Scientist: The target is cysteine dioxygenase: MSKCRSIQQNDFGVRQKNSIMSVCEYKNFYNQDNDEILEAKLCKHLGNGLPVINNLSDLVKELRLIFECDSVNVELVSFLMKSYKSNPVDWKKYAKFDRYRYTRNLVDKGNDRYNLMILCWGEGHGSAIHDHANAHCFMKMLQGSLQEIRFAWPQREGEELKETKRTRLNLNDVCYINDSLGLHRVENASNVDTAISLHLYCPPFNKCSIFNKNTGQKSTVTTTFYSIYGKRNKENKETDQPEDN

The starting nanobody, numbered sequentially like the target, is: QVQLVESGGGLVQAGDSLRLACAASGITDLIFIMGWFRQAPGKEREYIARIRVLTEKTYYADSVKGRYTISRDNAKNTAYLQMNSLKPEDTANYYCAAGVLTLLRRGFPPFVYWGQGTQVTVSS

This is the structural model for those sequences.
Amino acid sequence: MSKCRSIQQNDFGVRQKNSIMSVCEYKNFYNQDNDEILEAKLCKHLGNGLPVINNLSDLVKELRLIFECDSVNVELVSFLMKSYKSNPVDWKKYAKFDRYRYTRNLVDKGNDRYNLMILCWGEGHGSAIHDHANAHCFMKMLQGSLQEIRFAWPQREGEELKETKRTRLNLNDVCYINDSLGLHRVENASNVDTAISLHLYCPPFNKCSIFNKNTGQKSTVTTTFYSIYGKRNKENKETDQPEDN
Amino acid sequence: QVQLVESGGGLVQAGDSLRLACAASGITDLIFIMGWFRQAPGKEREYIARIRVLTEKTYYADSVKGRYTISRDNAKNTAYLQMNSLKPEDTANYYCAAGVLTLLRRGFPPFVYWGQGTQVTVSS
């Protein structure tokens, strides 16, 4: 039996149709829901409004600020990435293509709490079906189009993976996935044009699982960077193979 | 700036199912959370379910867990509450609520926009 007062109008200065969240409802939400939303609200490093994002450098500055907190509001990250409107002047130094497979080009590892990278997809390039190692994945289109194809986790050994959703991603679109939403494969939506995407992973990871579509069998792979901060990374030579996706 | 309209309420028998809908309009691209509350006559309003827009992560109060399912159609900006195995004690006015990111960062509660409510009556 809860004994709660309505939050006074002047406490927040917001009211709609005489319906105001009570102090008790607010505390119950906070206490029963170990929600990243409340952690993000309590972090003093976050501003009171939404920042203006005019270029990629602005985006990086804001990401570094919000990732100083113990937890991160993933909706805010998604919004910040949506707010950046792709301008090739900002990112072309990272956009390095390989003939055989898509490339991963590191843009920022600020605060060690995320990786921000640009993936370059040649014609016909695609990824394996993979998980995200318990991390959040944000994917924004900078140029061209990608197709995201989602799969359910296999329920039984040997079971073919079940496709659950297909989404075409176009310029400036942002999508989000984590392991609770399933597995996915990403491929260039065009056989004649290249595609470029901006990815954020938090926390950072360099190992994830890939899955065989027909059997659900998984194996672990180590992800590497084709370039770091605009500079070609020679360690990728051992992994530069022409692979079908 | 955000308007919420509930629908789907009505009179049903114990054991029946109902599906409530909450359509959001206005500046909806900043909505990060949608939820359902209910208020029975003579009782305080009860927080019963919510869904995070981006992660689709859900929460249910113990009073409805296993019987109610919250879901969302992102294209329609509409949240749904599927209510199964309804009991007379589920009789209440059901309110949809939503939160927006800009107001949360300004220190407002997670739910700041509210619908007018839709009545659900479950007879024995």

Colleague: All structures and binding effects here are computed, not measured, and could be mistaken.

Scientist: The binder's Gly107, in CDR3, grazes the target's Lys41. Is G107W likely to make it stickier?

Colleague: No, likely far less sticky. Tryptophan meets the target's Ile37, and the binder shifts. The loop may need glycine's small size or flexibility.

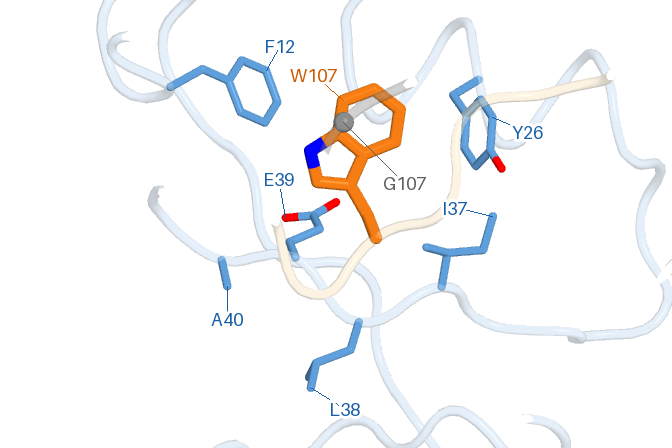
G107W near the target's Ile37 and Leu38, with the old side chain gray, the new one orange and target residues blue. Throughout, dashed lines are the polar contacts of just the one model drawn; the text counts only contacts that most of the models share.

Scientist: Tyr59, in CDR2, rests against the target's Gln32. What is the net effect of Y59F?

Colleague: Essentially none is predicted. Phenylalanine keeps that contact and adds the target's Asp33, so the hydroxyl seems dispensable here. We keep tyrosine.

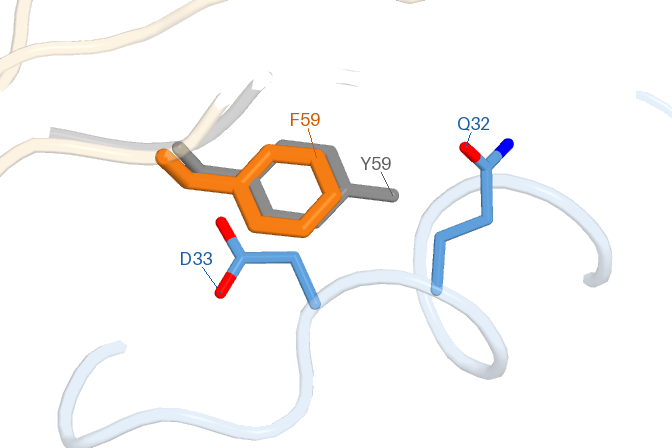
Y59F with the target's Gln32 and Asp33.

Scientist: Leu101, in CDR3, touches the target's Glu75, Leu76 and Phe79. True or false: L101Q binds less tightly than the working design.

Colleague: True, as predicted. Glutamine retains only Phe79, and the binder moves, forming salt bridges elsewhere. A polar amide probably suits this largely greasy helix face poorly.

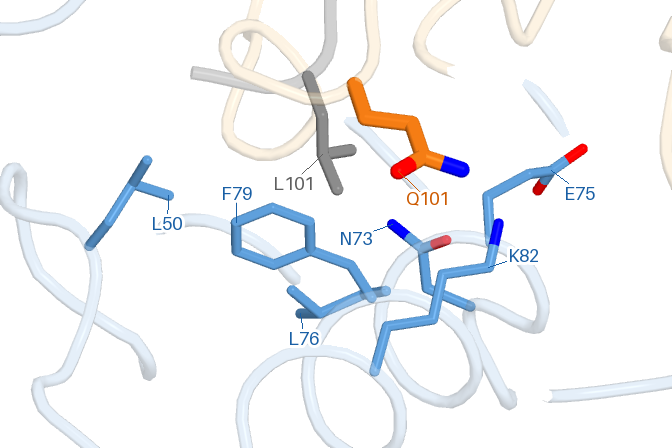
L101Q with the target's Glu75, Leu76 and Phe79.

Scientist: Arg52, in CDR2, forms salt bridges with the target's Asp35, Glu36 and Glu75 and touches its Ile37. Is R52K a gain-of-affinity swap?

Colleague: No, predicted affinity falls sharply, and no reliable binding arrangement emerges. Lysine keeps the charge, but perhaps only arginine's broad guanidinium can span several acids.

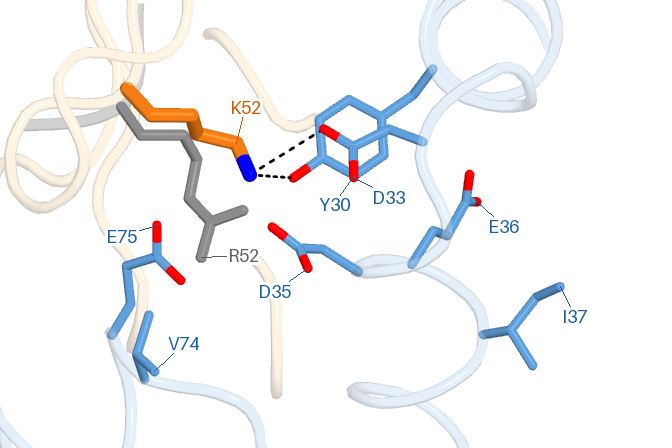
R52K with the target's Asp35, Glu36 and Glu75.

Scientist: Thr55, in CDR2, touches the target's Tyr176, and Leu101 lies on that helix face. Is T55W with L101F a gain or a loss?

Colleague: Seemingly a large loss, with the binder's placement uncertain. Either larger ring might crowd the interface, but their effects can't be separated.

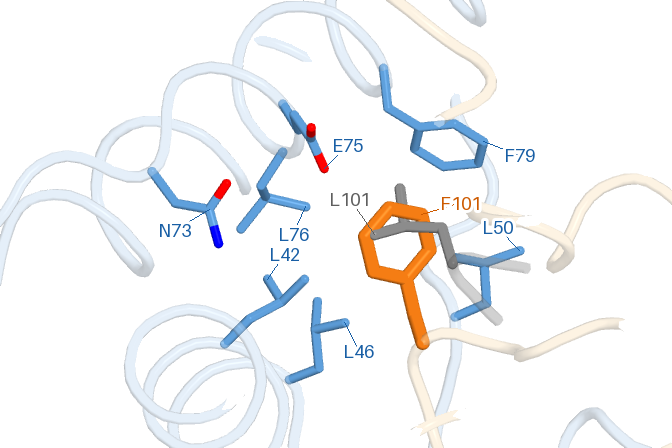
L101F with the target's Glu75, Leu76 and Phe79.

Scientist: Ile33, in CDR1, touches the target's Phe29. Is I33W likely to make the binder stickier?

Colleague: No, likely less sticky. Tryptophan finds no lasting partner, and the binder's Phe32 and Arg52 leave the target's Ile37. The ring may be too bulky here.

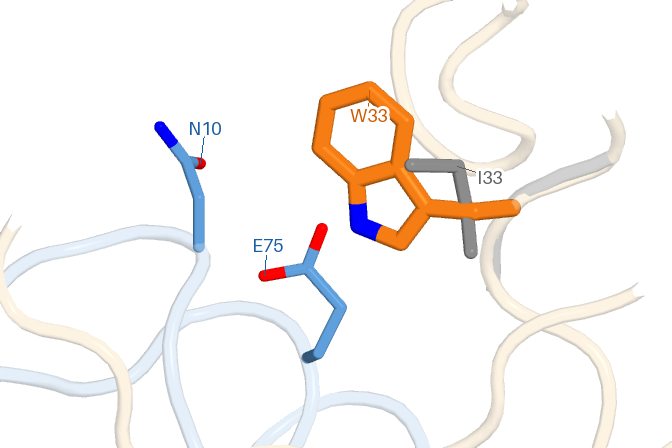
I33W with the target's Asn10 and Glu75.

Scientist: Tyr113, in CDR3, leans on the target's Gln16. What is the net effect of Y113S?

Colleague: Little change in predicted binding. Serine loses the contact and the binder adjusts, suggesting that the ring contributes little. Tyrosine stays.

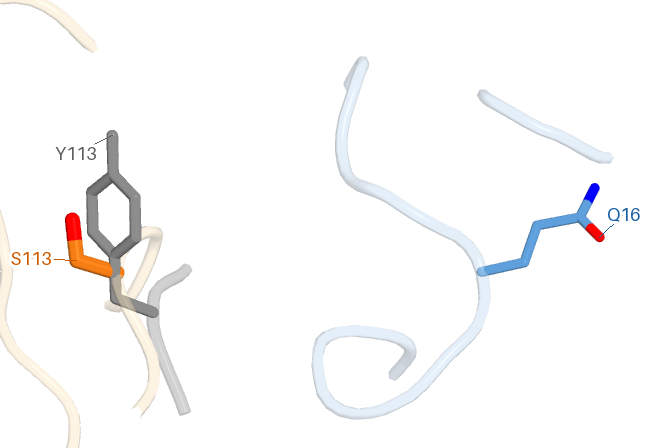
Y113S with the target's Gln16.

Scientist: Back to Leu101, against the target's Glu75, Leu76 and Phe79. True or false: L101T binds less tightly.

Colleague: True, by the prediction. Threonine reaches only Glu75. Like glutamine, it gives up Leu76, so leucine's nonpolar reach probably matters.

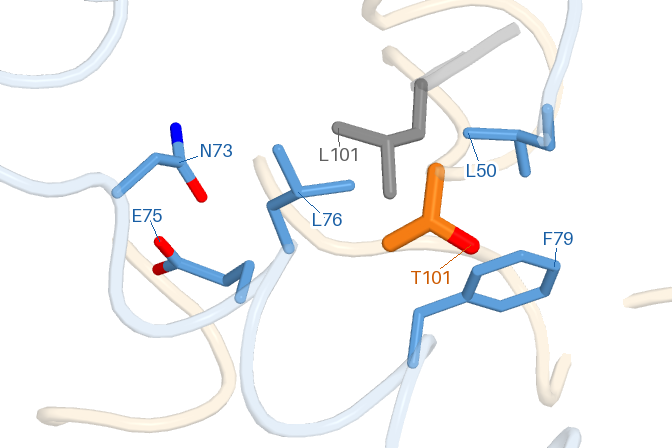
L101T with the target's Glu75, Leu76 and Phe79.

Scientist: Leu104, in CDR3, touches the target's Ile37. Is L104W a gain-of-affinity swap?

Colleague: Yes, predicted affinity improves, and this becomes the working design. Tryptophan lies against the target's Glu39 and Asn73, plausibly covering more surface. The binder resettles, shedding some contacts while its Val53 and Leu54 gain backbone hydrogen bonds to the target's Glu75.

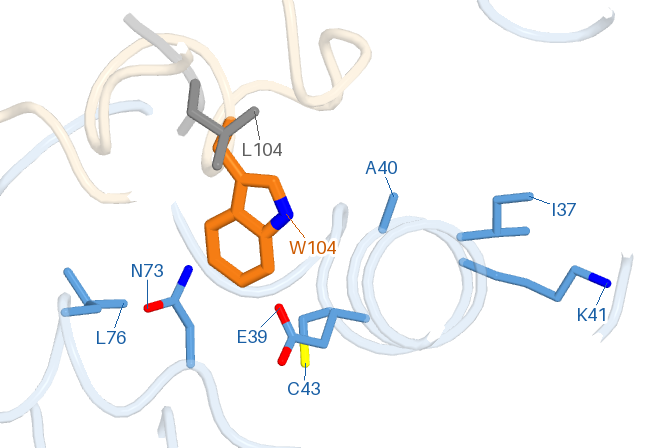
L104W with the target's Ile37, Glu39 and Asn73.

Scientist: Val112, in CDR3, only brushes the target's Tyr26. Is V112S a gain or a loss?

Colleague: Seemingly a loss. Serine skims the target's Ser19, and the binder's Trp114 comes off Tyr26. Such faint contacts explain little, though valine may support the loop's shape.

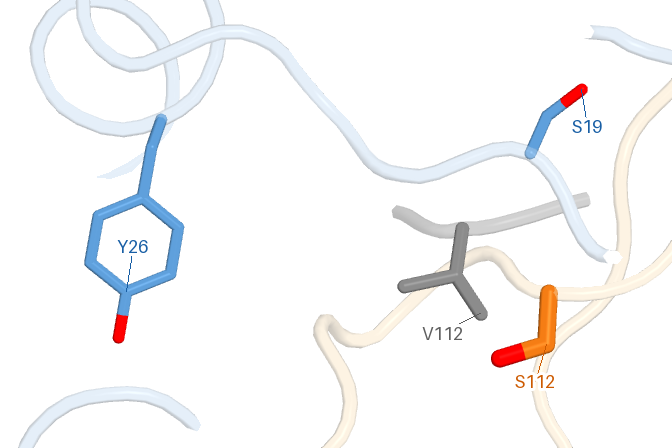
V112S with the target's Ser19 and Tyr26.

Scientist: Phe32, in CDR1, touches the target's Glu75. Phe111, in CDR3, touches its Tyr30 and makes a backbone hydrogen bond to its Tyr26. Is F32L with F111P likely to be stickier?

Colleague: No, likely far less sticky. The binder docks differently, with Leu32 still on Glu75 but Pro111 holding nothing steadily. Proline lacks a backbone NH and could distort the loop, though either swap may be responsible.

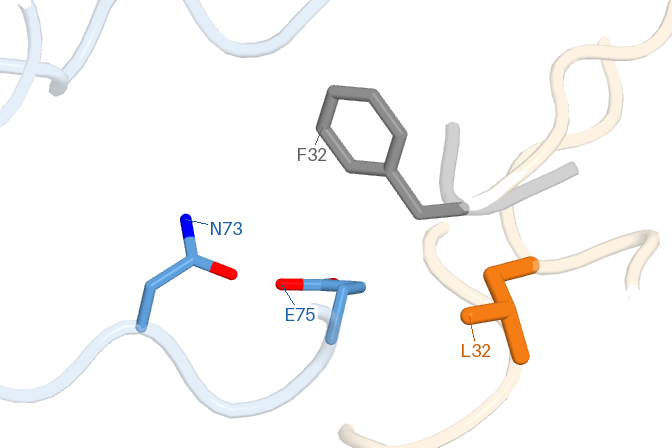
F32L with the target's Asn73 and Glu75.

Scientist: Leu101 still touches the target's Glu75, Leu76 and Phe79. What is the net effect of L101R?

Colleague: A large predicted loss, leaving no dependable docking. Despite the nearby acid, a long, charged side chain probably fits badly against Leu76 and Phe79.

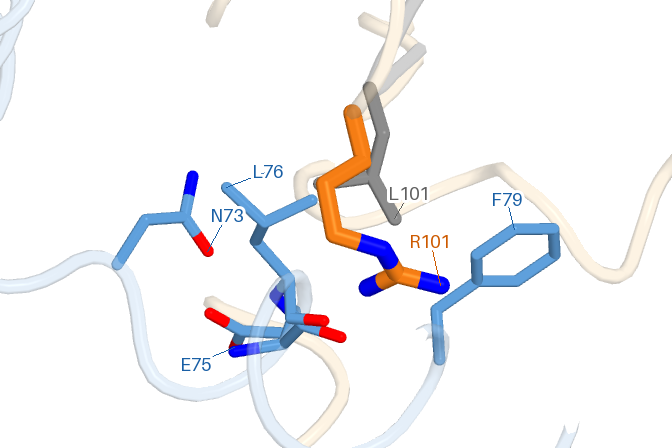
L101R, overlaid on the earlier design's pose, with the target's Glu75, Leu76 and Phe79.

Scientist: Leu54, in CDR2, nestles among the target's Val74, Glu75, Ser78 and Tyr176, its backbone bonded to Glu75. The binder's Tyr59 now has no stable partner. True or false: L54H with Y59V binds less tightly.

Colleague: True, far less tightly in the prediction, and its position is unresolved. A polar ring may fit leucine's niche poorly, but Y59V could contribute too.

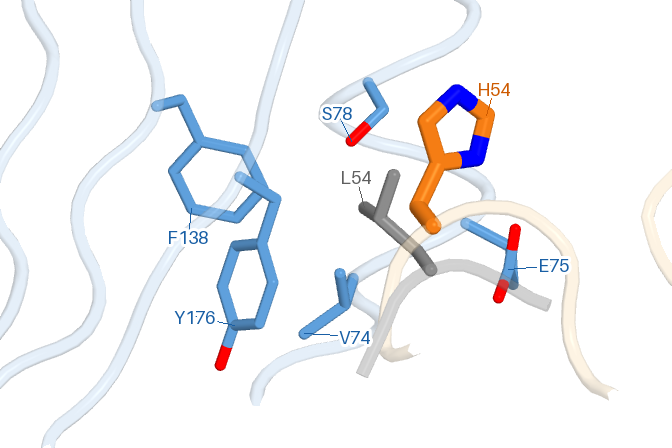
L54H with the target's Val74, Glu75, Ser78 and Tyr176.

Scientist: Arg50, in CDR2, forms a salt bridge with the target's Glu36, and Arg105, in CDR3, touches its Gly47 and Leu76. Does R50K with R105F gain affinity?

Colleague: Yes, predicted affinity improves, and both join the working design. Lys50 keeps the bridge and hydrogen-bonds to the backbone of the target's Asp33. Phe105 contacts the target's Cys43, Leu50, Glu75, Leu76 and Phe79, a mostly nonpolar patch that should suit a ring. The binder shifts, losing the backbone bonds to Glu75 while its Trp104 gains one to Glu36. Neither swap can be credited alone.

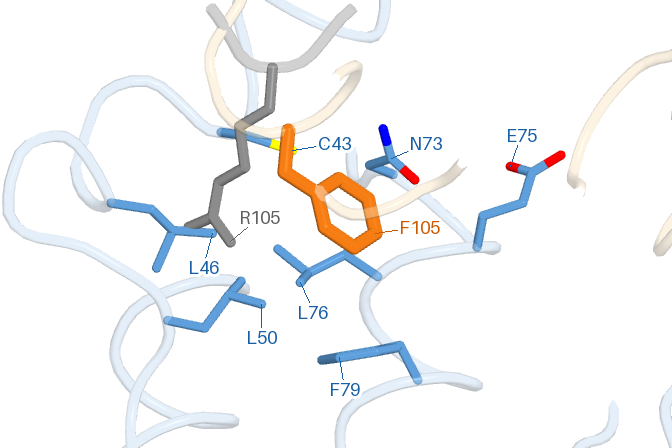
R105F with the target's Cys43, Leu50, Leu76 and Phe79.

Scientist: Phe105 occupies that patch, while the binder's Phe111 now lacks a consistent contact. Is F105K with F111Y a gain or a loss?

Colleague: Seemingly a large loss, and the binder sits differently. Lys105 merely grazes the target's Cys43, while Tyr111 meets its Val14 and makes a backbone hydrogen bond to its Tyr30. Losing the nonpolar packing is a plausible cause, though the swaps are confounded.

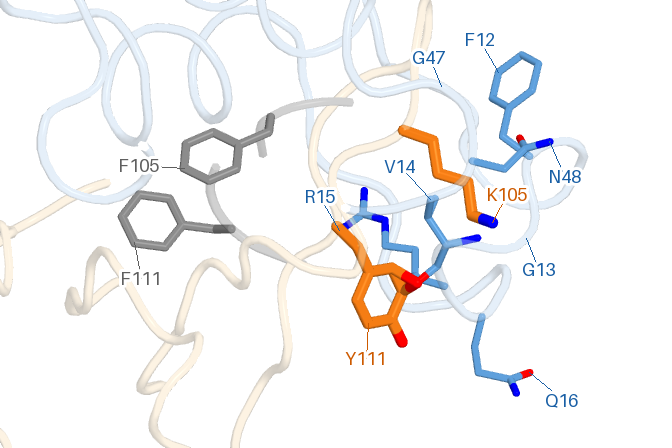
F105K and F111Y with the target's Val14, Gly47 and Asn48.

Scientist: Leu54 still touches the target's Val74, Glu75, Ser78 and Tyr176. Is L54Y likely to make the binder stickier?

Colleague: No, likely far less sticky. Tyrosine keeps only Glu75 and Ser78, and the binder's Phe105 slips off the target's Glu75 and Phe79. As may be true of histidine, a rigid ring seems to fit this niche poorly.

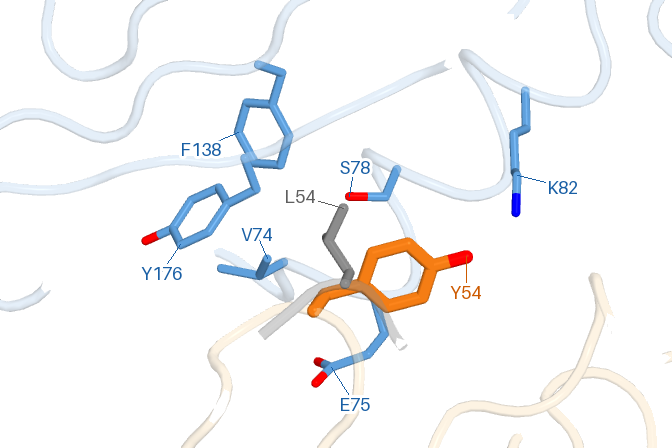
L54Y with the target's Val74, Glu75, Ser78 and Tyr176.

Scientist: Which design comes out best?

Colleague: The one carrying R50K, L104W and R105F, predicted with a confident interface to bind far better than the start: QVQLVESGGGLVQAGDSLRLACAASGITDLIFIMGWFRQAPGKEREYIAKIRVLTEKTYYADSVKGRYTISRDNAKNTAYLQMNSLKPEDTANYYCAAGVLTLWFRGFPPFVYWGQGTQVTVSS

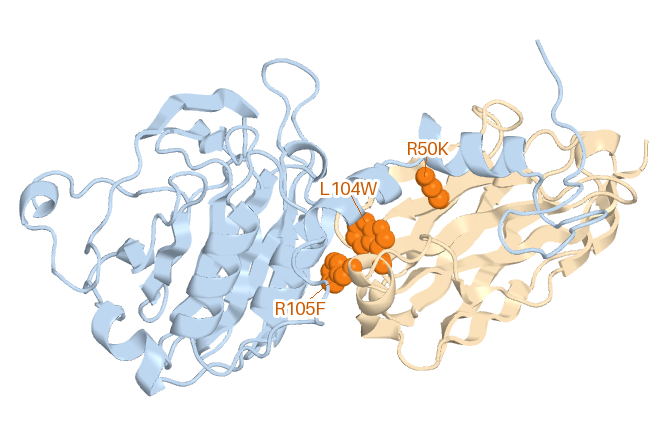
The final complex, with the target pale blue, the binder pale orange and side chains that differ from the start as orange spheres.

Scientist: What does this target want from a binder?

Colleague: The predictions favor positive charges facing its acids: the binder's Arg52 bridging the target's Glu36, Glu39 and Glu75, with Lys50 also on Glu36. They favor tryptophan at binder position 104, spread across the target's Glu36, Glu39, Ala40 and Asn73. The nonpolar patch around the target's Leu50, Leu76 and Phe79 suits the binder's Leu101 and probably Phe105, while the niche by the target's Val74 and Tyr176 suits Leu54.

On the binder, they disfavor lysine at 52, polar or charged residues at 101, tyrosine at 54, serine at 112, and tryptophan at 33 or 107. Extra bulk appears to help only where the target has room for it.